Target, the Cdc25 phosphatase Ibp1 from Dimargaritaceae: MTSSAYITEYIDHDELARLVRDPSNVPGKDYLVIDVRTDDYAGGHIPHGLNVPAHQFRDFVPYILTNYATVPLFVVHCALSQVRGPKSARILREILADRAPTGPDAVKPQVKVLRGGITQWVQEYRNDAQLIAEFDHELWDGERDY

Starting design, a 91-residue minibinder: SKEKKIIIRLLKKLIKGLEKLYKEVEKEKKDPEKLEEILKKIKEVKKKAEKLLKEVKKAKKIDIEETAYDNDLLFEELVDVREEFEKVKSQ

Predicted complex (target, then binder):
Amino acid sequence: MTSSAYITEYIDHDELARLVRDPSNVPGKDYLVIDVRTDDYAGGHIPHGLNVPAHQFRDFVPYILTNYATVPLFVVHCALSQVRGPKSARILREILADRAPTGPDAVKPQVKVLRGGITQWVQEYRNDAQLIAEFDHELWDGERDY
Amino acid sequence: SKEKKIIIRLLKKLIKGLEKLYKEVEKEKKDPEKLEEILKKIKEVKKKAEKLLKEVKKAKKIDIEETAYDNDLLFEELVDVREEFEKVKSQ
Repeated sequence: MTSSAYITEYIDHDELARLVRDPSNVPGKDYLVIDVRTDDYAGGHIPHGLNVPAHQFRDFVPYILTNYATVPLFVVHCALSQVRGPKSARILREILADRAPTGPDAVKPQVKVLRGGITQWVQEYRNDAQLIAEFDHELWDGERDY
Repeated sequence: SKEKKIIIRLLKKLIKGLEKLYKEVEKEKKDPEKLEEILKKIKEVKKKAEKLLKEVKKAKKIDIEETAYDNDLLFEELVDVREEFEKVKSQ
């Protein structure tokens, strides 16, 4: 049987929004959002997640595995979820695949990429304080067009 | 389109980030040969970003998915150069 551990799995914004809005889902326990944006992070993010810049992501994975060992779903994204997000998700999946699940509380977590990244999320939810933390209208709307 | 405007905005943020990094590297005194190599890489990434920005602004229709990929790949290149610079600063 061939395993396709490198196929990117996606979650759409509406499914993730439902998870985040549902107060029975505890961020950091039932799911964890990981934002791998770098110089483009400011201006709004999904609440209660982590910002782990993409170039530091591999070195940060041991912290994730230690502190979020029972989380069944990781959602990784960047600005547009085209390179940094999928690459970081693949790194996490590869490390999880190399680690034998041991211990009674070990789970096989899913690692999904948020389709459209934070950009689509802001387009959909910019007026919803449950879904965007630290939103900065000027940073999102104020860029000059040259 | 909304997607096109967003890509343009992200490319402008990338170019500003590259310009900021360039100035930071110019101020550093350690290892001038390595710093010159880093400055050259910044210029190369900026040239690619400016080319893509021009193409996106000119085109009536763009392949959104392909262009978003190219944008995000250029952000990865900036991240790599920033990491190289931090290593020089920390030695």

The site centred on the target's A79–V83 loop and the adjoining helical residues R84 and K87. Binder helix 3 lay across these and reached target D39, D40 and H55, while helix 1 met target L80, T119, W140 and Y146. Nothing was measured in the lab: all structures and effects were computed. Each candidate was built on and compared with the best design so far, called the template.

## Candidate 1: E83Q

Binder E83, on helix 3, rested against target H55. Modelled as glutamine, it appeared to enhance binding, and this candidate became the template. Q83 formed a hydrogen bond to the H55 backbone, possibly because an amide can donate one where a carboxylate cannot. Other contacts shifted too, with binder K13 reaching target D40 and A42, so the gain may not have been local.

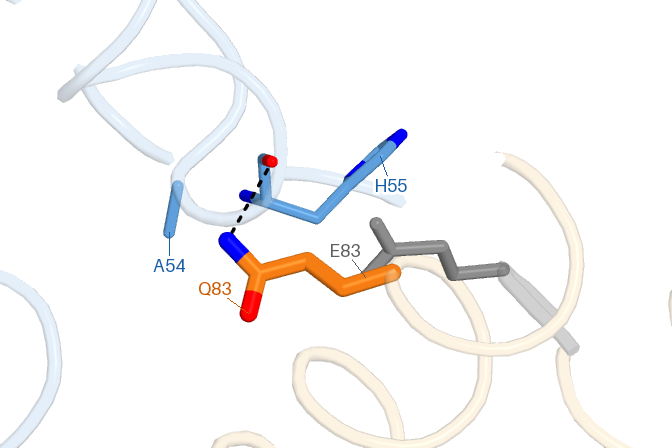
Binder mutation E83Q, with the old side chain in gray, the new one in orange, and target A54 and H55 in blue. Only one of the repeated predictions is pictured each time, with dashes for its possible hydrogen bonds; only those that persist from model to model count as bonds in the text.

## Candidate 2: V79Y

Binder V79, on helix 3, sat among target A54, H55 and R84. Under V79Y, predicted binding was far worse, and valine stayed. The complex could not be placed reliably, so there were no new contacts to read. A tyrosine ring was probably too large for the space that valine filled.

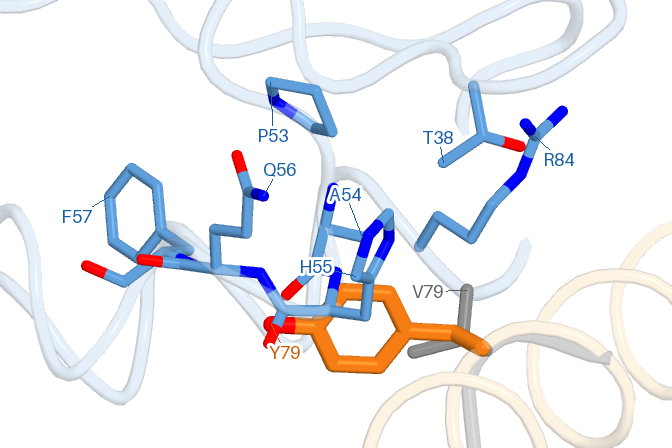
V79Y laid onto the template's pose, near target T38, A54, H55 and R84.

## Candidate 3: I8M

Binder I8, on helix 1, lay against target Y146. The I8M change seemed to do nothing in the prediction and was not kept. Methionine made no consistent contact with the target, suggesting that the original contact contributed little in this template.

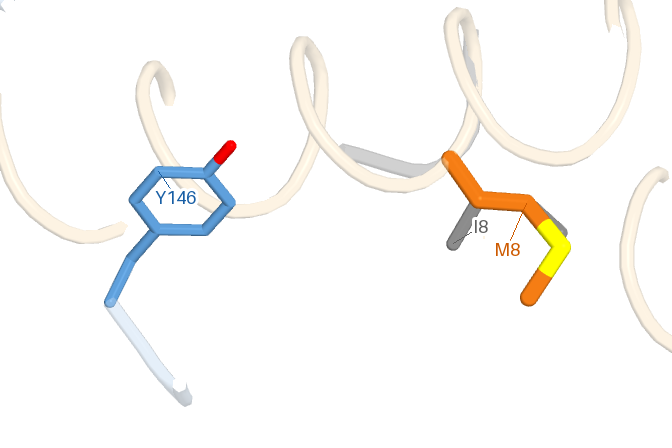
I8M beside target Y146.

## Candidate 4: Y69V/L73M/V79H

On binder helix 3, Y69 and L73 both touched target V83, while V79 met target A54, H55 and R84. Set against the template, the variant was predicted to be a far weaker binder and was dropped. No dependable pose emerged. A ring at position 79 may again have crowded the site, but the two mutations beside target V83 could also have been responsible.

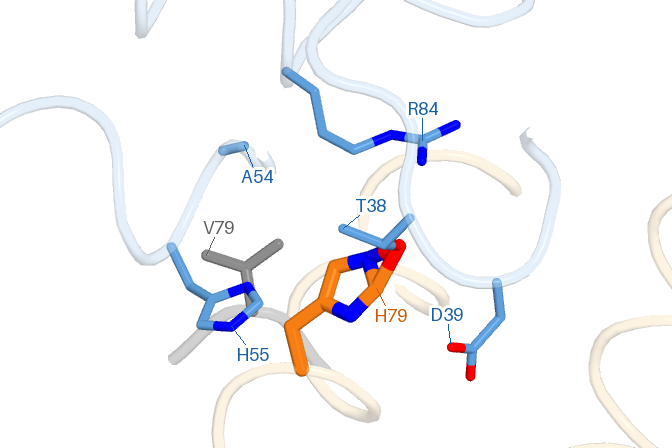
V79H among target T38, D39, A54, H55 and R84.

## Candidate 5: K2R

Binder K2, at the start of helix 1, had no lasting contact with the target. With K2R, predicted binding stayed put, and so did the template. Arginine only grazed target Q123, as might be expected of a charge-preserving swap at the rim of the site.

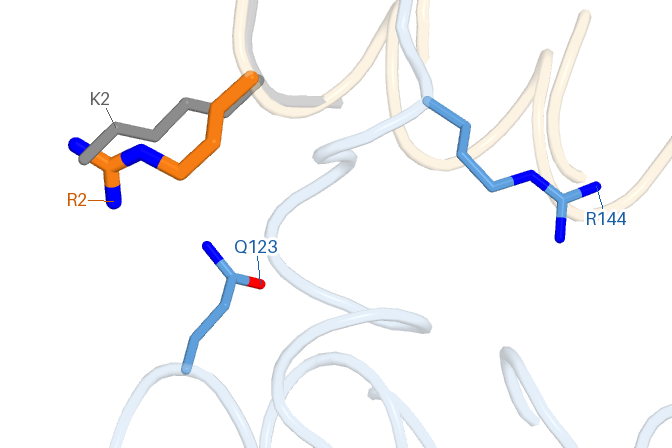
K2R with target Q123 and R144.

## Candidate 6: K5Y

Binder K5, on helix 1, brushed target Y146. Modelled as tyrosine, it appeared to leave binding unaffected, and lysine was retained. The ring made only glancing contact with target R144 and probably buried too little surface to matter.

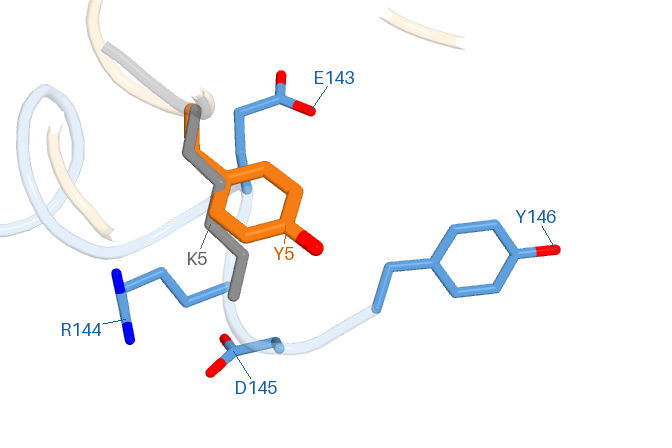
K5Y with target E143, R144, D145 and Y146.

## Candidate 7: K2Q

This mutation removed the charge of binder K2, which had no regular partner on the target. Under K2Q, computed binding was unaffected, and the template stood. Glutamine, like arginine, just reached target Q123. Similar results for charged and neutral side chains suggested that position 2 lay outside the working interface.

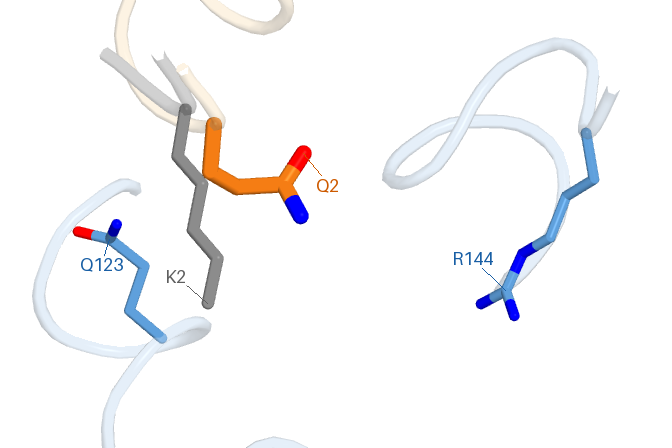
K2Q with target Q123 and R144.

## Candidate 8: D72N

Binder D72, on helix 3, hydrogen-bonded to the backbone of target Q82, V83 and R84 and formed a salt bridge with R84. The D72N change seemed to hurt predicted binding severely and was discarded. The binder no longer had a trustworthy placement. Since asparagine is nearly the size of aspartate, the carboxylate was the likely requirement: both of its oxygens can accept hydrogen bonds from backbone NH groups, and its charge complements arginine.

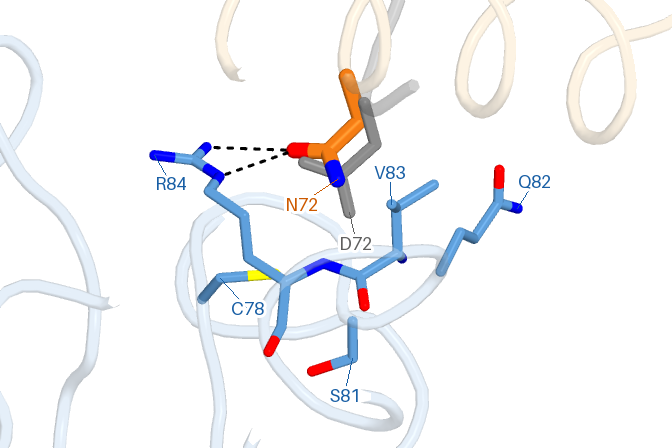
D72N with target C78, S81, Q82, V83 and R84.

## Candidate 9: A68S/Y69K/E76F

On binder helix 3, A68 skimmed target L80 and Q82, Y69 touched target V83, and E76 lay against target V83 and K87. Relative to the template, the variant was a far weaker binder in the prediction and was set aside. Its pose was too uncertain to interpret. Losing an acid near target K87 or a ring beside target V83 could have been costly, but no mutation was isolated.

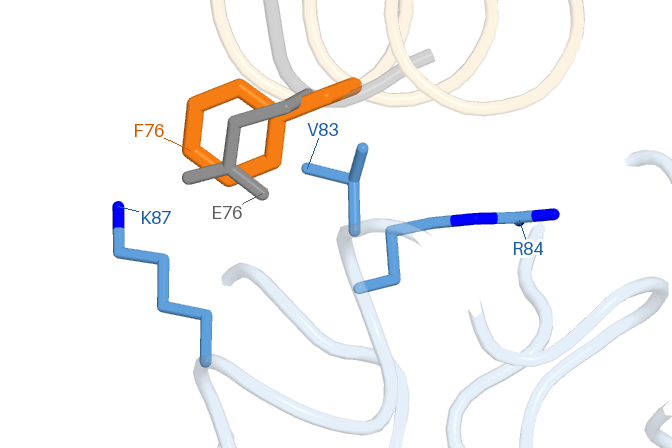
E76F with target V83, R84 and K87.

## Candidate 10: E76D

Binder E76, in contact with target V83 and K87, was shortened by one methylene group. With E76D, predicted binding went up, and the mutation was carried forward. D76 kept the V83 contact and formed a salt bridge with K87, as did binder D80 one turn along the helix. The shorter acid may have let the lysine sit within reach of both carboxylates.

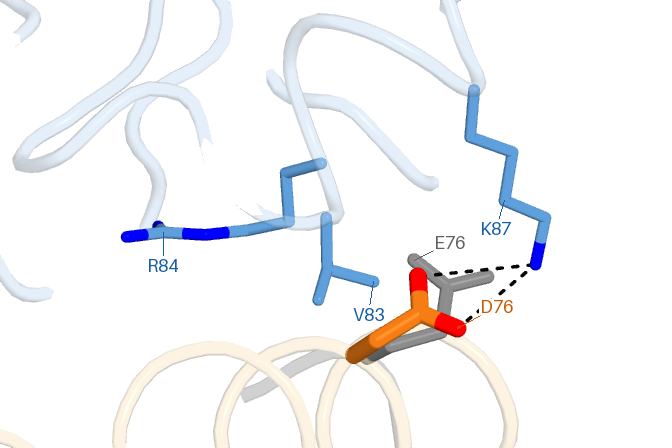
E76D with target V83, R84 and K87.

## Candidate 11: I7F/R82K

Binder I7, on helix 1, had no stable target contact, while R82, on helix 3, paired with target D39 and leaned on target H55. Modelled together, the mutations appeared to enhance binding, and both entered the template. Binder K82 kept both of arginine's partners. Binder F7 and N71 now met target L80, although binder I6 lost target Q123. Better burial of the leucine was a plausible cause, but neither mutation was tested alone.

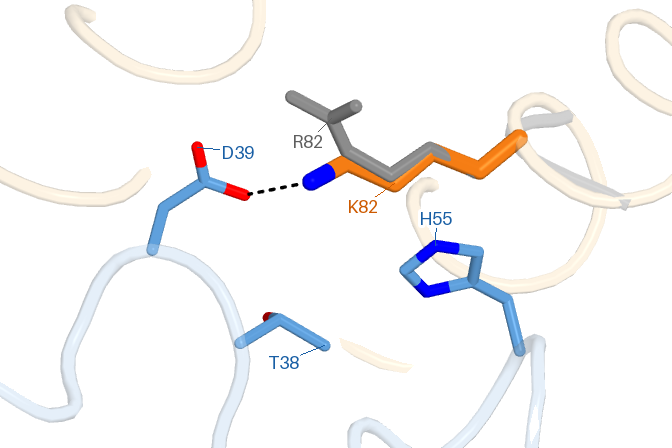
R82K with target T38, D39 and H55.

## Candidate 12: Q83E

Binder Q83, which by now touched target H55 without the backbone hydrogen bond, was returned to glutamate. Under Q83E, predicted binding was about the same, and glutamine stayed. E83 also rested on H55, and binder K13 picked up target L139. The amide's earlier advantage seemed to depend on context, perhaps on whether that hydrogen bond formed.

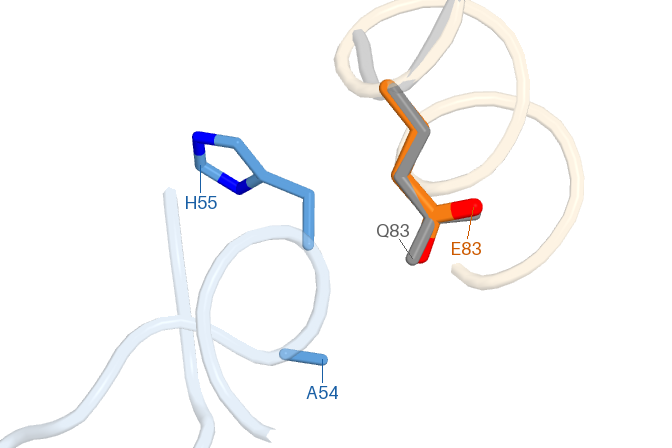
Q83E with target A54 and H55.

## Candidate 13: K12F/K13I/N71V

On binder helix 1, K12 grazed target E143 and K13 lay against target D40; on helix 3, N71 touched target L80. The triple change seemed to help predicted binding and became the template. Binder F12 met target Y146, I13 covered target D39 and D40, and V71 stayed on target L80.

Target Y146 also gained contacts with binder I8 and R9, plus a hydrogen bond to its backbone from K57 on binder helix 2. Enclosing the tyrosine and giving the leucine a nonpolar neighbour may both have contributed, though the credit could not be divided.

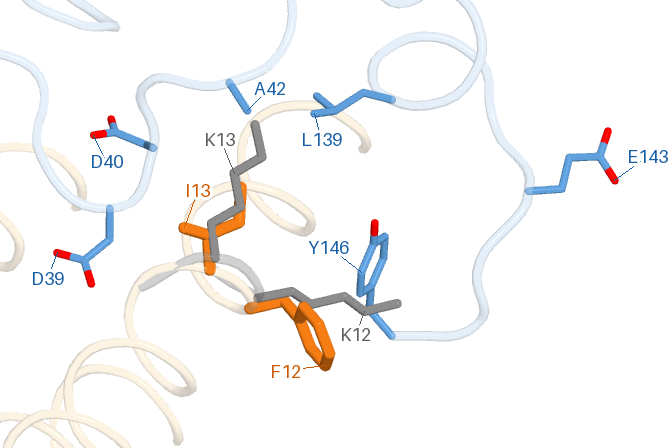
K12F and K13I with target D39, D40, L139, E143 and Y146.

## Candidate 14: R9V

Binder R9, on helix 1, stretched across target L139, W140 and Y146. Set against the template, R9V was computed to be an equivalent binder and was not adopted. Valine kept L139 and Y146 but lost W140, while binder A68 gained target L80. The position seemed to supply packing, with little need for a positive charge.

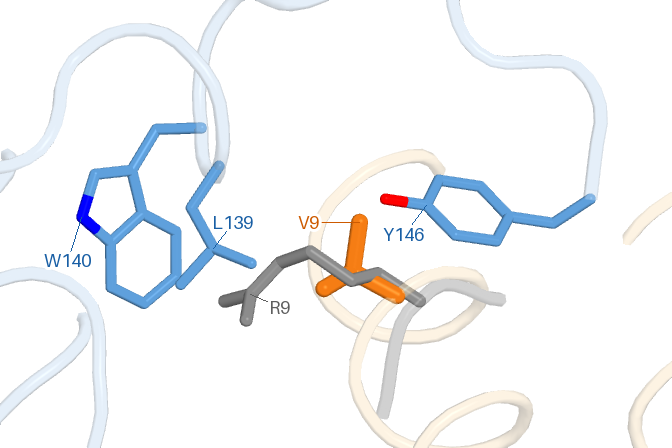
R9V with target L139, W140 and Y146.

## Candidate 15: F7Y

Binder F7 sat against target L80. With F7Y, predicted binding held level, and phenylalanine was retained. Tyrosine made the same contact, suggesting that either ring served and the hydroxyl added nothing.

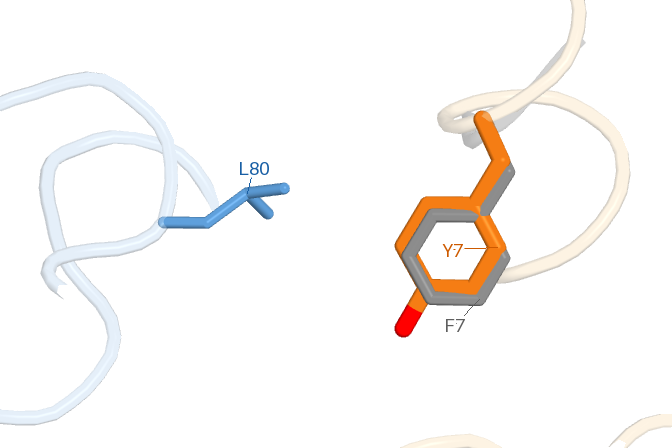
F7Y beside target L80.

## Candidate 16: D80E

Binder D80, on helix 3, formed a salt bridge with target K87. Modelled as glutamate, it appeared to leave binding unaffected, so the template was unchanged. The salt bridge persisted. Acid length seemed to matter less here than at binder position 76.

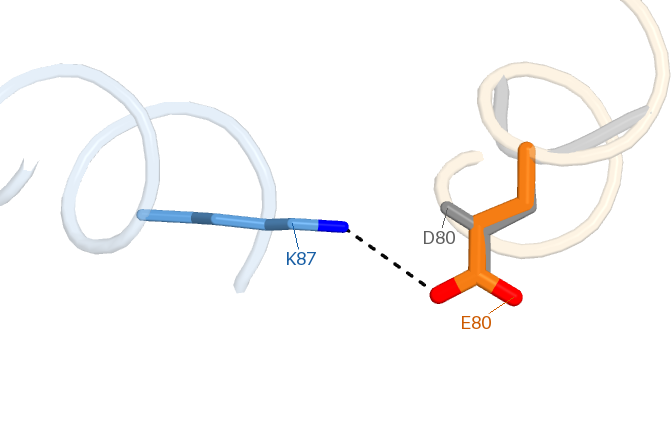
D80E beside target K87.

## Candidate 17: G17Y

Binder G17, on helix 1, lay just within reach of target D39. Under G17Y, predicted binding was far worse, and glycine stayed. Tyrosine pressed against D39 and hydrogen-bonded to its backbone, while binder I13 lost its contact with that residue. The ring may have crowded the loop, but the contacts alone did not explain so large a drop.

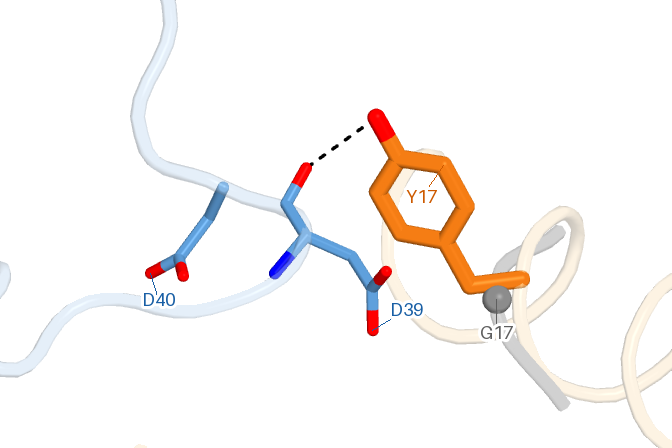
G17Y with target D39 and D40.

## Final design and target preferences

Candidate 13 was the best design overall and was predicted to bind far better than the start. It carried I7F/K12F/K13I/N71V/E76D/R82K/E83Q.

Final sequence: SKEKKIFIRLLFILIKGLEKLYKEVEKEKKDPEKLEEILKKIKEVKKKAEKLLKEVKKAKKIDIEETAYDVDLLFDELVDVKQEFEKVKSQ

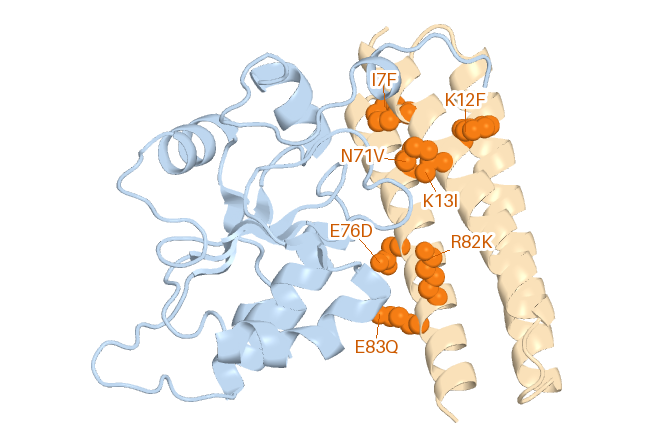
The final complex, with the target in pale blue, the binder in pale orange, and side chains that differ from the start as orange spheres.

On binder helix 3, the predictions favored aspartate at 72, facing the target's Q82–R84 backbone and the charge of R84, and a compact valine at 79, among target A54, H55 and R84. Target K87 was best served by two binder acids: aspartate at 76 and either aspartate or glutamate at 80. Lysine or arginine at binder position 82 paired with target D39, while glutamine at binder position 83 helped in only one context.

Around this polar core, the predictions favored nonpolar packing: an aromatic ring at binder position 7 and valine at 71 against target L80, phenylalanine at 12 against target Y146, and isoleucine at 13 over target D39 and D40. These gains came in groups, so their individual shares remained unknown. Binder positions 2, 5, 8 and 9 tolerated the mutations tried.

The predictions argued against neutralizing binder D72 or placing a bulky ring at binder position 17 or 79. They also disfavored both combinations that replaced binder Y69 beside target V83, although that residue was never changed alone.